# A nanobody against a bacterial thioesterase domain, one mutation at a time

The starting design was a 116-residue nanobody set against a bacterial thioesterase domain-containing protein, with its binding loops spread across a helix and a neighbouring strand. All structures and binding outcomes here were estimated by computation, and none was measured.

Target sequence: MTLTPKERAARAAQAMWSPDRASQWLGMELAEVDEGAATLRLTVEPHHCNGHGMCHGGITFALADSAFAFACNSRNAATVAQQNNITYVAPAREGDTLTARAQERALNGRSGAYDVQVPTRPVP

Starting nanobody: QLQLVESGGGLVQAGGSMRLSCAASGSIALYRMGWHRQAPGKQRELVAAIFIDQPEYDDSVKGRFTISRDNTKNTVYLQMNSLKVEDTAVYYCARKHVFSRGGTYWGQGTQVTVSS

The two are predicted to dock like this:
Amino acid sequence: MTLTPKERAARAAQAMWSPDRASQWLGMELAEVDEGAATLRLTVEPHHCNGHGMCHGGITFALADSAFAFACNSRNAATVAQQNNITYVAPAREGDTLTARAQERALNGRSGAYDVQVPTRPVP
Amino acid sequence: QLQLVESGGGLVQAGGSMRLSCAASGSIALYRMGWHRQAPGKQRELVAAIFIDQPEYDDSVKGRFTISRDNTKNTVYLQMNSLKVEDTAVYYCARKHVFSRGGTYWGQGTQVTVSS
């Protein structure tokens, strides 16, 4: 059976997702995966928040890191990141949905450059 | 918005064959697609499901039913062979995102009636 690029990415994502206790424990969801790209989401819950009711920056970073990892894995080949750029737009509060979108910008052999964006609200 | 359109149901004699189709309006790559059935007065039960190329079956249909999908049409099929009167039910297509907590989205169902 010949898989499409999106199906290959989904198969690779399944293999990475199944043992990924951390991402699942934190409540992440893998919303989309394509060749060189992944989108993860997290709805902020009380246990994600710091003492001021804002989503802890470490949680946001973990979401971005997982999005990057799934994007790299989507080609089912060893790829090492040379550069990651992460942009945070605004603080998130309980009930907000964080969306981390990682997208390959350049690939040279086994090295890639990835942009990761984490806006604090999903587009409805 | 993902939509599911079932087709292929109808009347068939026991021992016969029938193929159900479920066409999705978008990619099914990230979804576990399945068929459930509900006979009158009974609860809806899983018949078969598939994620990409990994099928699974309820024990009552193993060896008689085959679930498959068409990579180019975002369509899932249920080939039903050696049909029994007990297979009479409304068959529902179902989808569930494999990587999220979201619930199951259901089609409207197609009637399968197996006569003796």

Residues are numbered sequentially along each chain, with no antibody numbering scheme. In the binder's CDR1, A29 rested on target K6, and L30 lay against target A10 and E32. CDR2 followed the helix: F51 met target Q14, I52 and Q54 gathered around target R11, and D53 formed a salt bridge with that arginine. Framework residue R69 paired with target E7.

CDR3 reached the strand. Binder H97 and F99 both hydrogen-bonded to the backbone of target L30, and the F99 side chain sat among target A13, Q14, W17 and L30. Binder S100 and R101 touched target E29, with R101 also pairing with target E45.

Each candidate carried one mutation and was compared with the working design, the best sequence up to that point.

## Polar contacts at target E29 and R11

The predicted outcome of S100→N was a less stable complex. The CDR3 serine had rested against target E29, but with asparagine the nanobody could not be placed reliably, so there were no new contacts to interpret. Serine stayed.

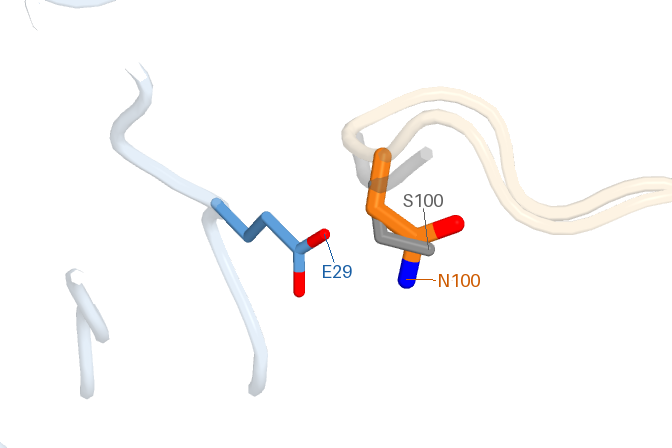
S100→N beside target E29, with the old side chain in gray, the new one in orange and target residues in blue. In every panel, a dashed line is a polar contact in that particular model; some don't hold up in repeat predictions, and the text doesn't count them.

Introduced into the working design, Q54→W produced a loss in predicted binding. The CDR2 glutamine had lain against target R11. Tryptophan can stack on arginine, but this candidate gave no trustworthy pose, and whether its bulk was to blame remained open. Glutamine was retained.

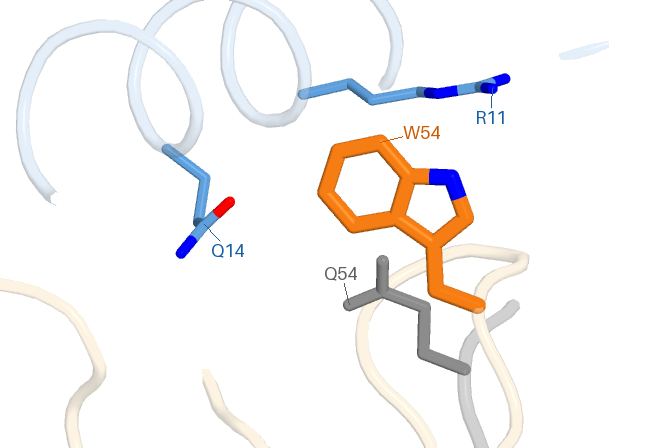
Q54→W with target R11 and Q14.

The next change was G102→D in CDR3, and the computed outcome was an improvement. Glycine had only grazed target E29. Aspartate formed a salt bridge with target R41, although it also brought a negative charge close to E29, and binder Q54 lost touch with target R11. The new charge pair may have helped, or replacing a flexible glycine may have steadied the loop. D102 was carried forward.

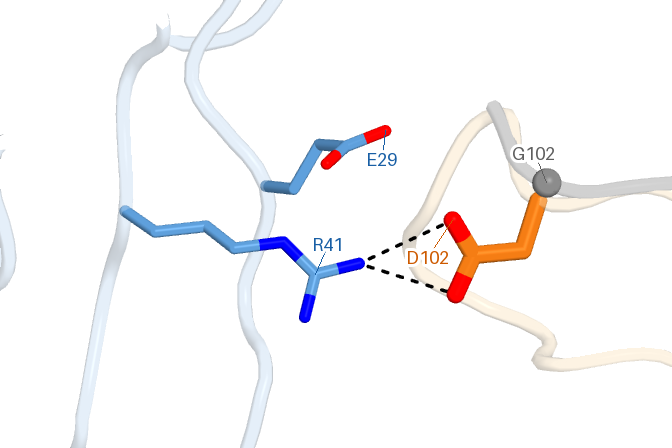
G102→D with target E29 and R41.

## CDR1 and CDR3 between helix and strand

With A29→L, the binder was expected to bind more tightly. Alanine had reached only target K6, whereas leucine lay across K6, E7 and A10. Contacts shifted elsewhere too: among other changes, binder D53 met target L3 and Q54 returned to target R11, while binder L30 left target A10. A longer nonpolar side chain probably covered more of the helix, where even lysine and glutamate offer hydrocarbon stems to rest on. L29 joined the working design.

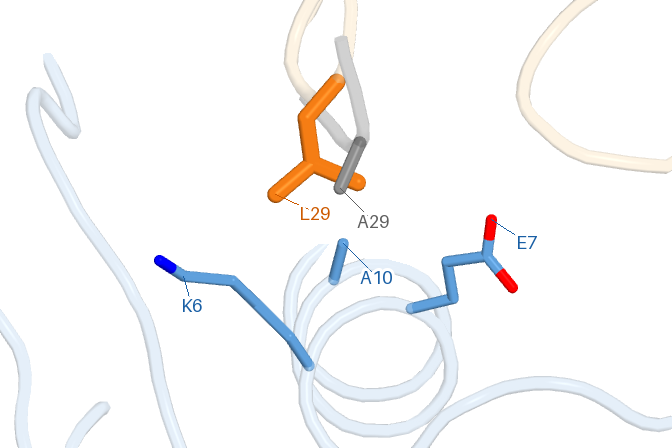
A29→L with target K6, E7 and A10.

Once F99→T was made, the modelled interaction was undermined. Threonine still touched target W17 and L30 and hydrogen-bonded to the latter's backbone, but it gave up A13 and Q14. Neighbouring binder V98 picked up target Q14 while losing a backbone hydrogen bond to W17. The short, polar side chain apparently could not span helix and strand as the ring had, and F99 stayed.

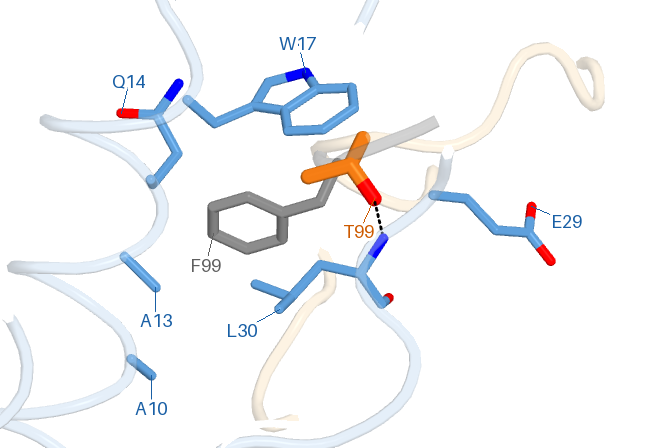
F99→T among target A10, A13, Q14, W17, E29 and L30.

The mutation L29→Y left the predicted stability of the complex about the same. Tyrosine kept target K6 and A10, traded E7 for V33, and hydrogen-bonded to the backbones of K6 and V33. Such bonds replace ones that polar groups would otherwise make with water, which may be why they brought no clear gain. The working design kept leucine.

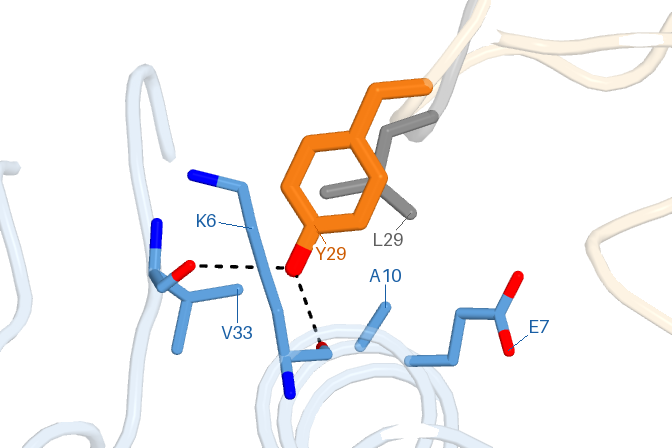
L29→Y with target K6, E7, A10 and V33.

Placed in the working design, F99→K produced a large loss in predicted binding. No dependable pose emerged for this candidate. Phenylalanine had occupied a mostly nonpolar patch formed by target A13, Q14, W17 and L30, and burying a charge there would plausibly be costly. The mutation was dropped.

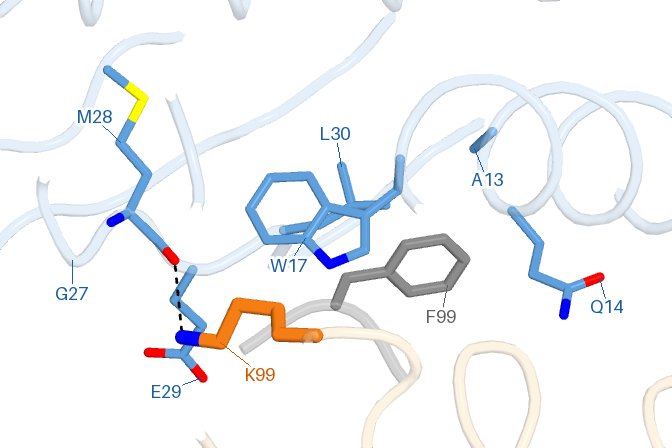
F99→K with target A13, Q14, W17 and the stretch from G27 to L30.

Another change at that position was F99→W, and the computed result was a steep decline. Tryptophan kept all of phenylalanine's partners, added target A10 and V33, and hydrogen-bonded to Q14. Around it, however, binder L29 lost target A10, H97 lost target E29, and V98 lost its backbone bond to target W17. The larger ring may have made room for itself at the expense of the surrounding interface. F99 remained.

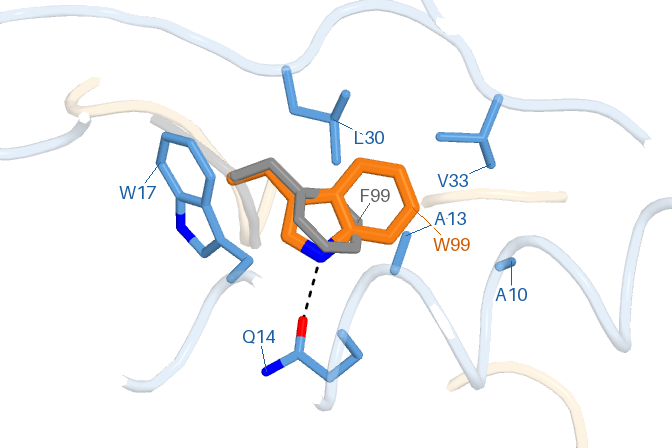
F99→W among target A10, A13, Q14, W17, L30 and V33.

## The charged residues of CDR3

With D102→A, the binder was expected to bind about as tightly as before. By this stage the aspartate still sat near target E29 but no longer showed its salt bridge to R41, and alanine made no consistent target contact. This suggested that the earlier gain owed more to replacing glycine than to adding a charge. D102 stayed in the working design.

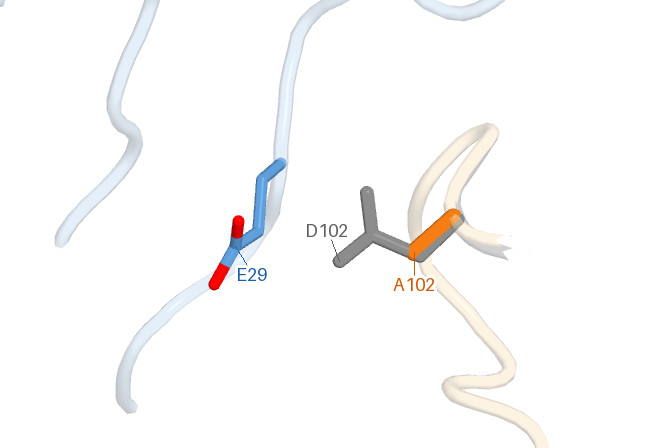
D102→A beside target E29.

Once R101→F was made, the predicted interaction was badly undermined. Arginine had rested on target G27, while phenylalanine lay against target Q24. The arginine had also paired with target E45 in the starting model, although that bridge was not evident just before this mutation. Removing a positive charge from an acidic neighbourhood was a plausible cause of the loss, and R101 was kept.

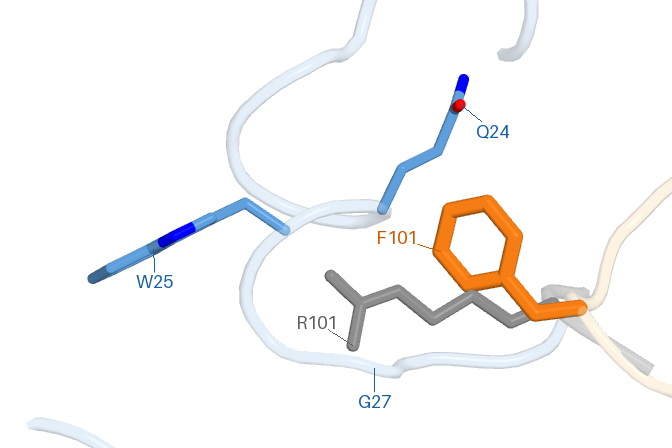
R101→F with target Q24, W25 and G27.

## Nonpolar side chains along the helix

The computed outcome of I52→V in CDR2 was a more stable complex. Isoleucine had touched target E7, A10 and R11, and valine, one carbon smaller, kept E7 and R11. Meanwhile binder F51 gained target A10, and binder L30 reached the target's own L30. Trimming this side chain may have let the others settle closer. V52 was carried forward.

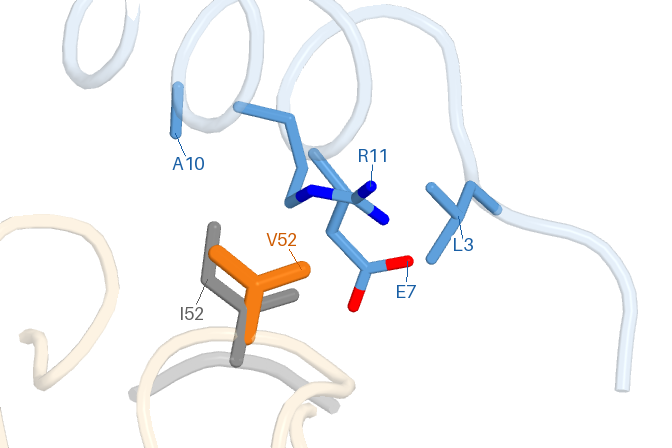
I52→V with target L3, E7, A10 and R11.

Introduced into this updated working design, F99→L produced a large loss in predicted binding. Leucine touched the same target residues, A13, Q14, W17 and L30, and preserved the backbone hydrogen bond, while binder R101 gained target Q24. The contacts did not explain the result, though a flat aromatic ring may fit this surface better than a branched chain.

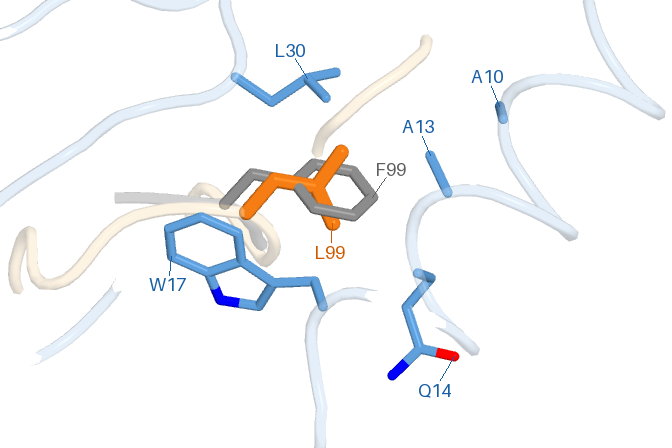
F99→L among target A10, A13, Q14, W17 and L30.

The binder next received F51→L, and modelled binding declined sharply. The CDR2 phenylalanine had covered target A10 and Q14, which lie a helical turn apart, whereas leucine reached only Q14. The ring's length and breadth probably allowed it to bridge that turn. F51 stayed.

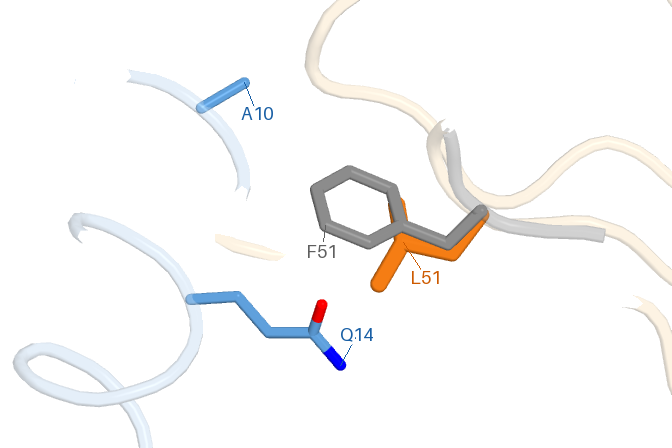
F51→L with target A10 and Q14.

## Around target L30 and the adjoining helix

With H97→K, the binder was expected to bind less tightly. Histidine's hydrogen bond to the backbone of target L30 gave way to a salt bridge between lysine and target E29, and binder L30 lost target A31. A charge pair at the tip of a flexible side chain may have been worth less than a well-aligned bond to the strand itself. Histidine was retained.

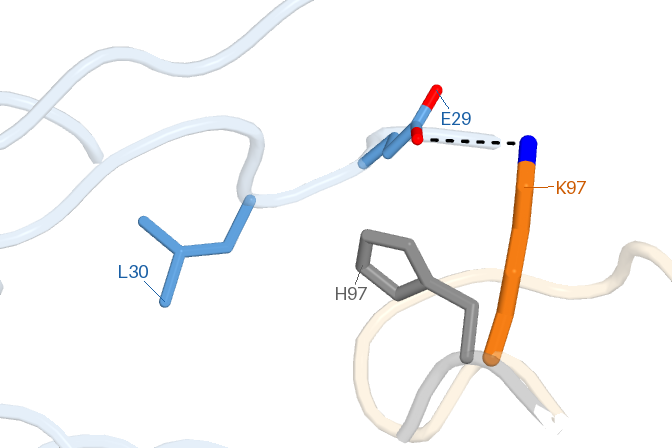
H97→K with target E29 and L30.

Once F99→T was made again, now alongside V52, the modelled interaction was greatly weakened. Threonine touched target W17, E29 and L30 and bonded to the L30 backbone, but again left A13 and Q14. Binder V98 once more lost its bond to target W17. New contacts from binder H97 and V98 apparently could not make up for the missing ring, and the mutation was set aside.

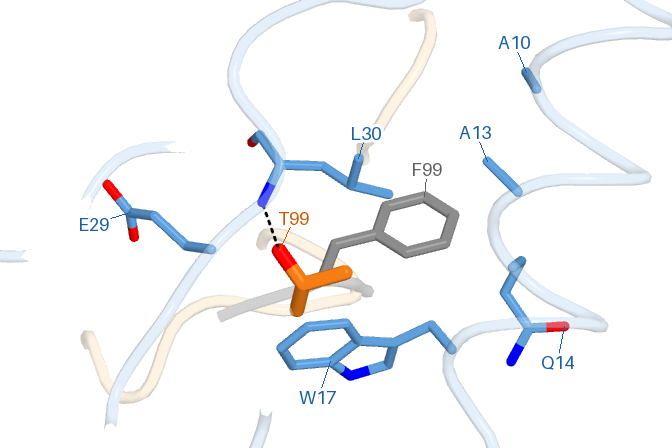
F99→T in the V52 background, with target A10, A13, Q14, W17, E29 and L30.

The predicted effect of F99→M was to destabilize the complex. Methionine retained phenylalanine's partners and backbone hydrogen bond, while binder H97 gained contact with target L30 and V98 with target Q14, so the contacts offered no clear cause. The loss was milder than with leucine, perhaps because a flexible chain adapted better to the space the ring had filled. F99 was kept.

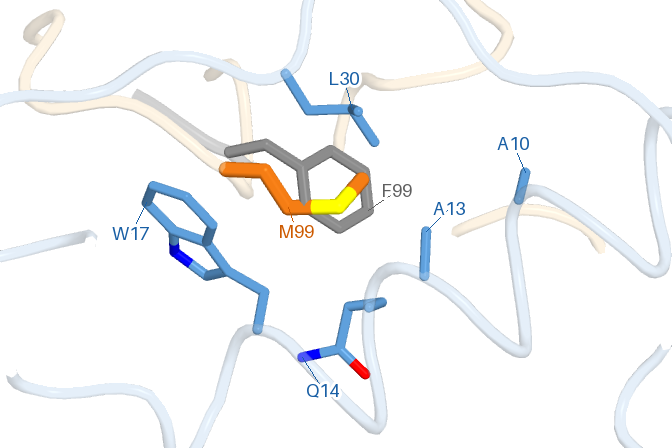
F99→M among target A10, A13, Q14, W17 and L30.

Introduced into CDR1 of the working design, L30→D produced a large loss in computed binding. The leucine had nestled against target A10, L30, A31 and E32, and the aspartate candidate could not be positioned with any certainty. A carboxylate would probably be poorly suited to those nonpolar residues and repelled by E32. Leucine stayed.

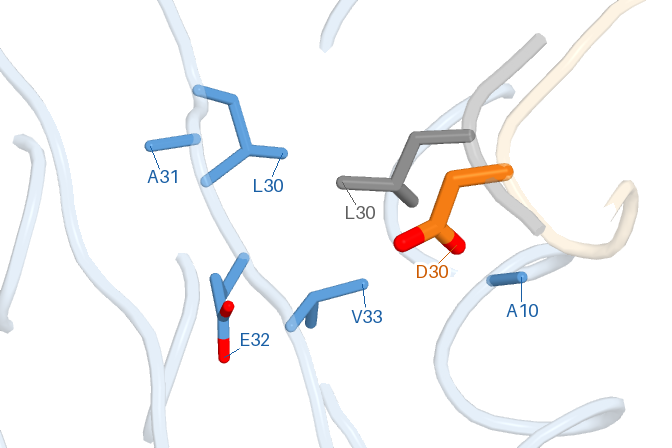
Binder L30→D with target A10, L30, A31, E32 and V33.

The change F51→M was made in CDR2, and the predicted outcome was a decline. Like leucine, methionine held target Q14 but lost A10, and here binder L30 also slipped off target A31. The penalty was smaller than leucine's, yet both results pointed to the value of a ring across the helix. F51 was retained.

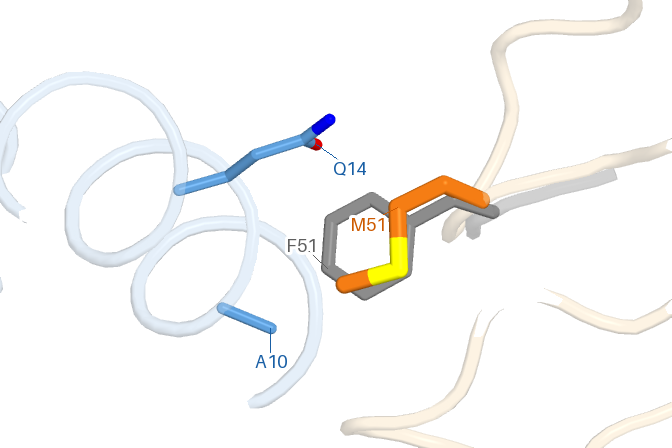
F51→M with target A10 and Q14.

## The whole interface

The best design in the series combined A29→L/I52→V/G102→D. Its predicted binding was far better than that of the starting nanobody, and its interface was modelled with confidence.

Final nanobody: QLQLVESGGGLVQAGGSMRLSCAASGSILLYRMGWHRQAPGKQRELVAAIFVDQPEYDDSVKGRFTISRDNTKNTVYLQMNSLKVEDTAVYYCARKHVFSRDGTYWGQGTQVTVSS

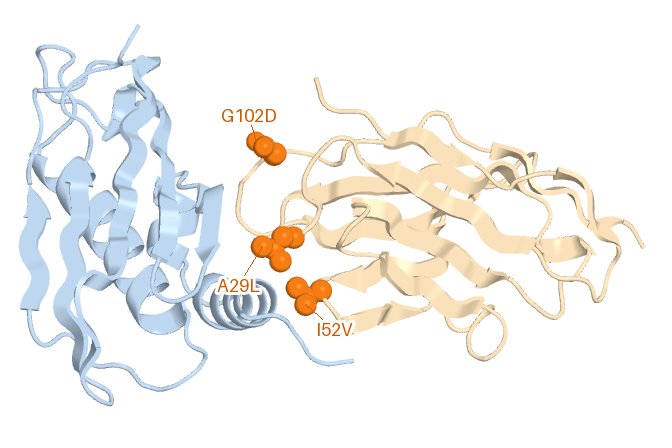
The final complex, with the target in pale blue, the binder in pale orange and the side chains of A29→L/I52→V/G102→D as orange spheres.

## What this target wants from a binder

The predictions favored closely fitted nonpolar side chains over the target helix from K6 to W17 and the strand from E29 to V33. Phenylalanine at binder position 99 linked the two and outperformed every smaller, larger or charged replacement tried. Phenylalanine was also preferred at binder position 51, across target A10 and Q14, and leucine was much preferred to aspartate at position 30. The best size depended on the site: binder position 29 did better with leucine than alanine and accepted tyrosine about equally, while position 52 did better with valine than isoleucine.

Around that core, the models favored keeping binder H97 bonded to the strand backbone, R101 near target G27 and E45, and the polar residues Q54 and S100. Binder position 102 took aspartate or alanine about equally well. The salt bridges from binder D53 to target R11 and from R69 to target E7 appeared in both the starting and final models, though no mutation tested them.

The predictions argued against putting charges on the nonpolar patches, replacing either interface phenylalanine with a non-aromatic side chain, and adding bulky rings at binder positions 54 or 101. They also gave little reason to pursue extra contacts for their own sake, since a side chain that touched more of the target could still leave the modelled complex weaker.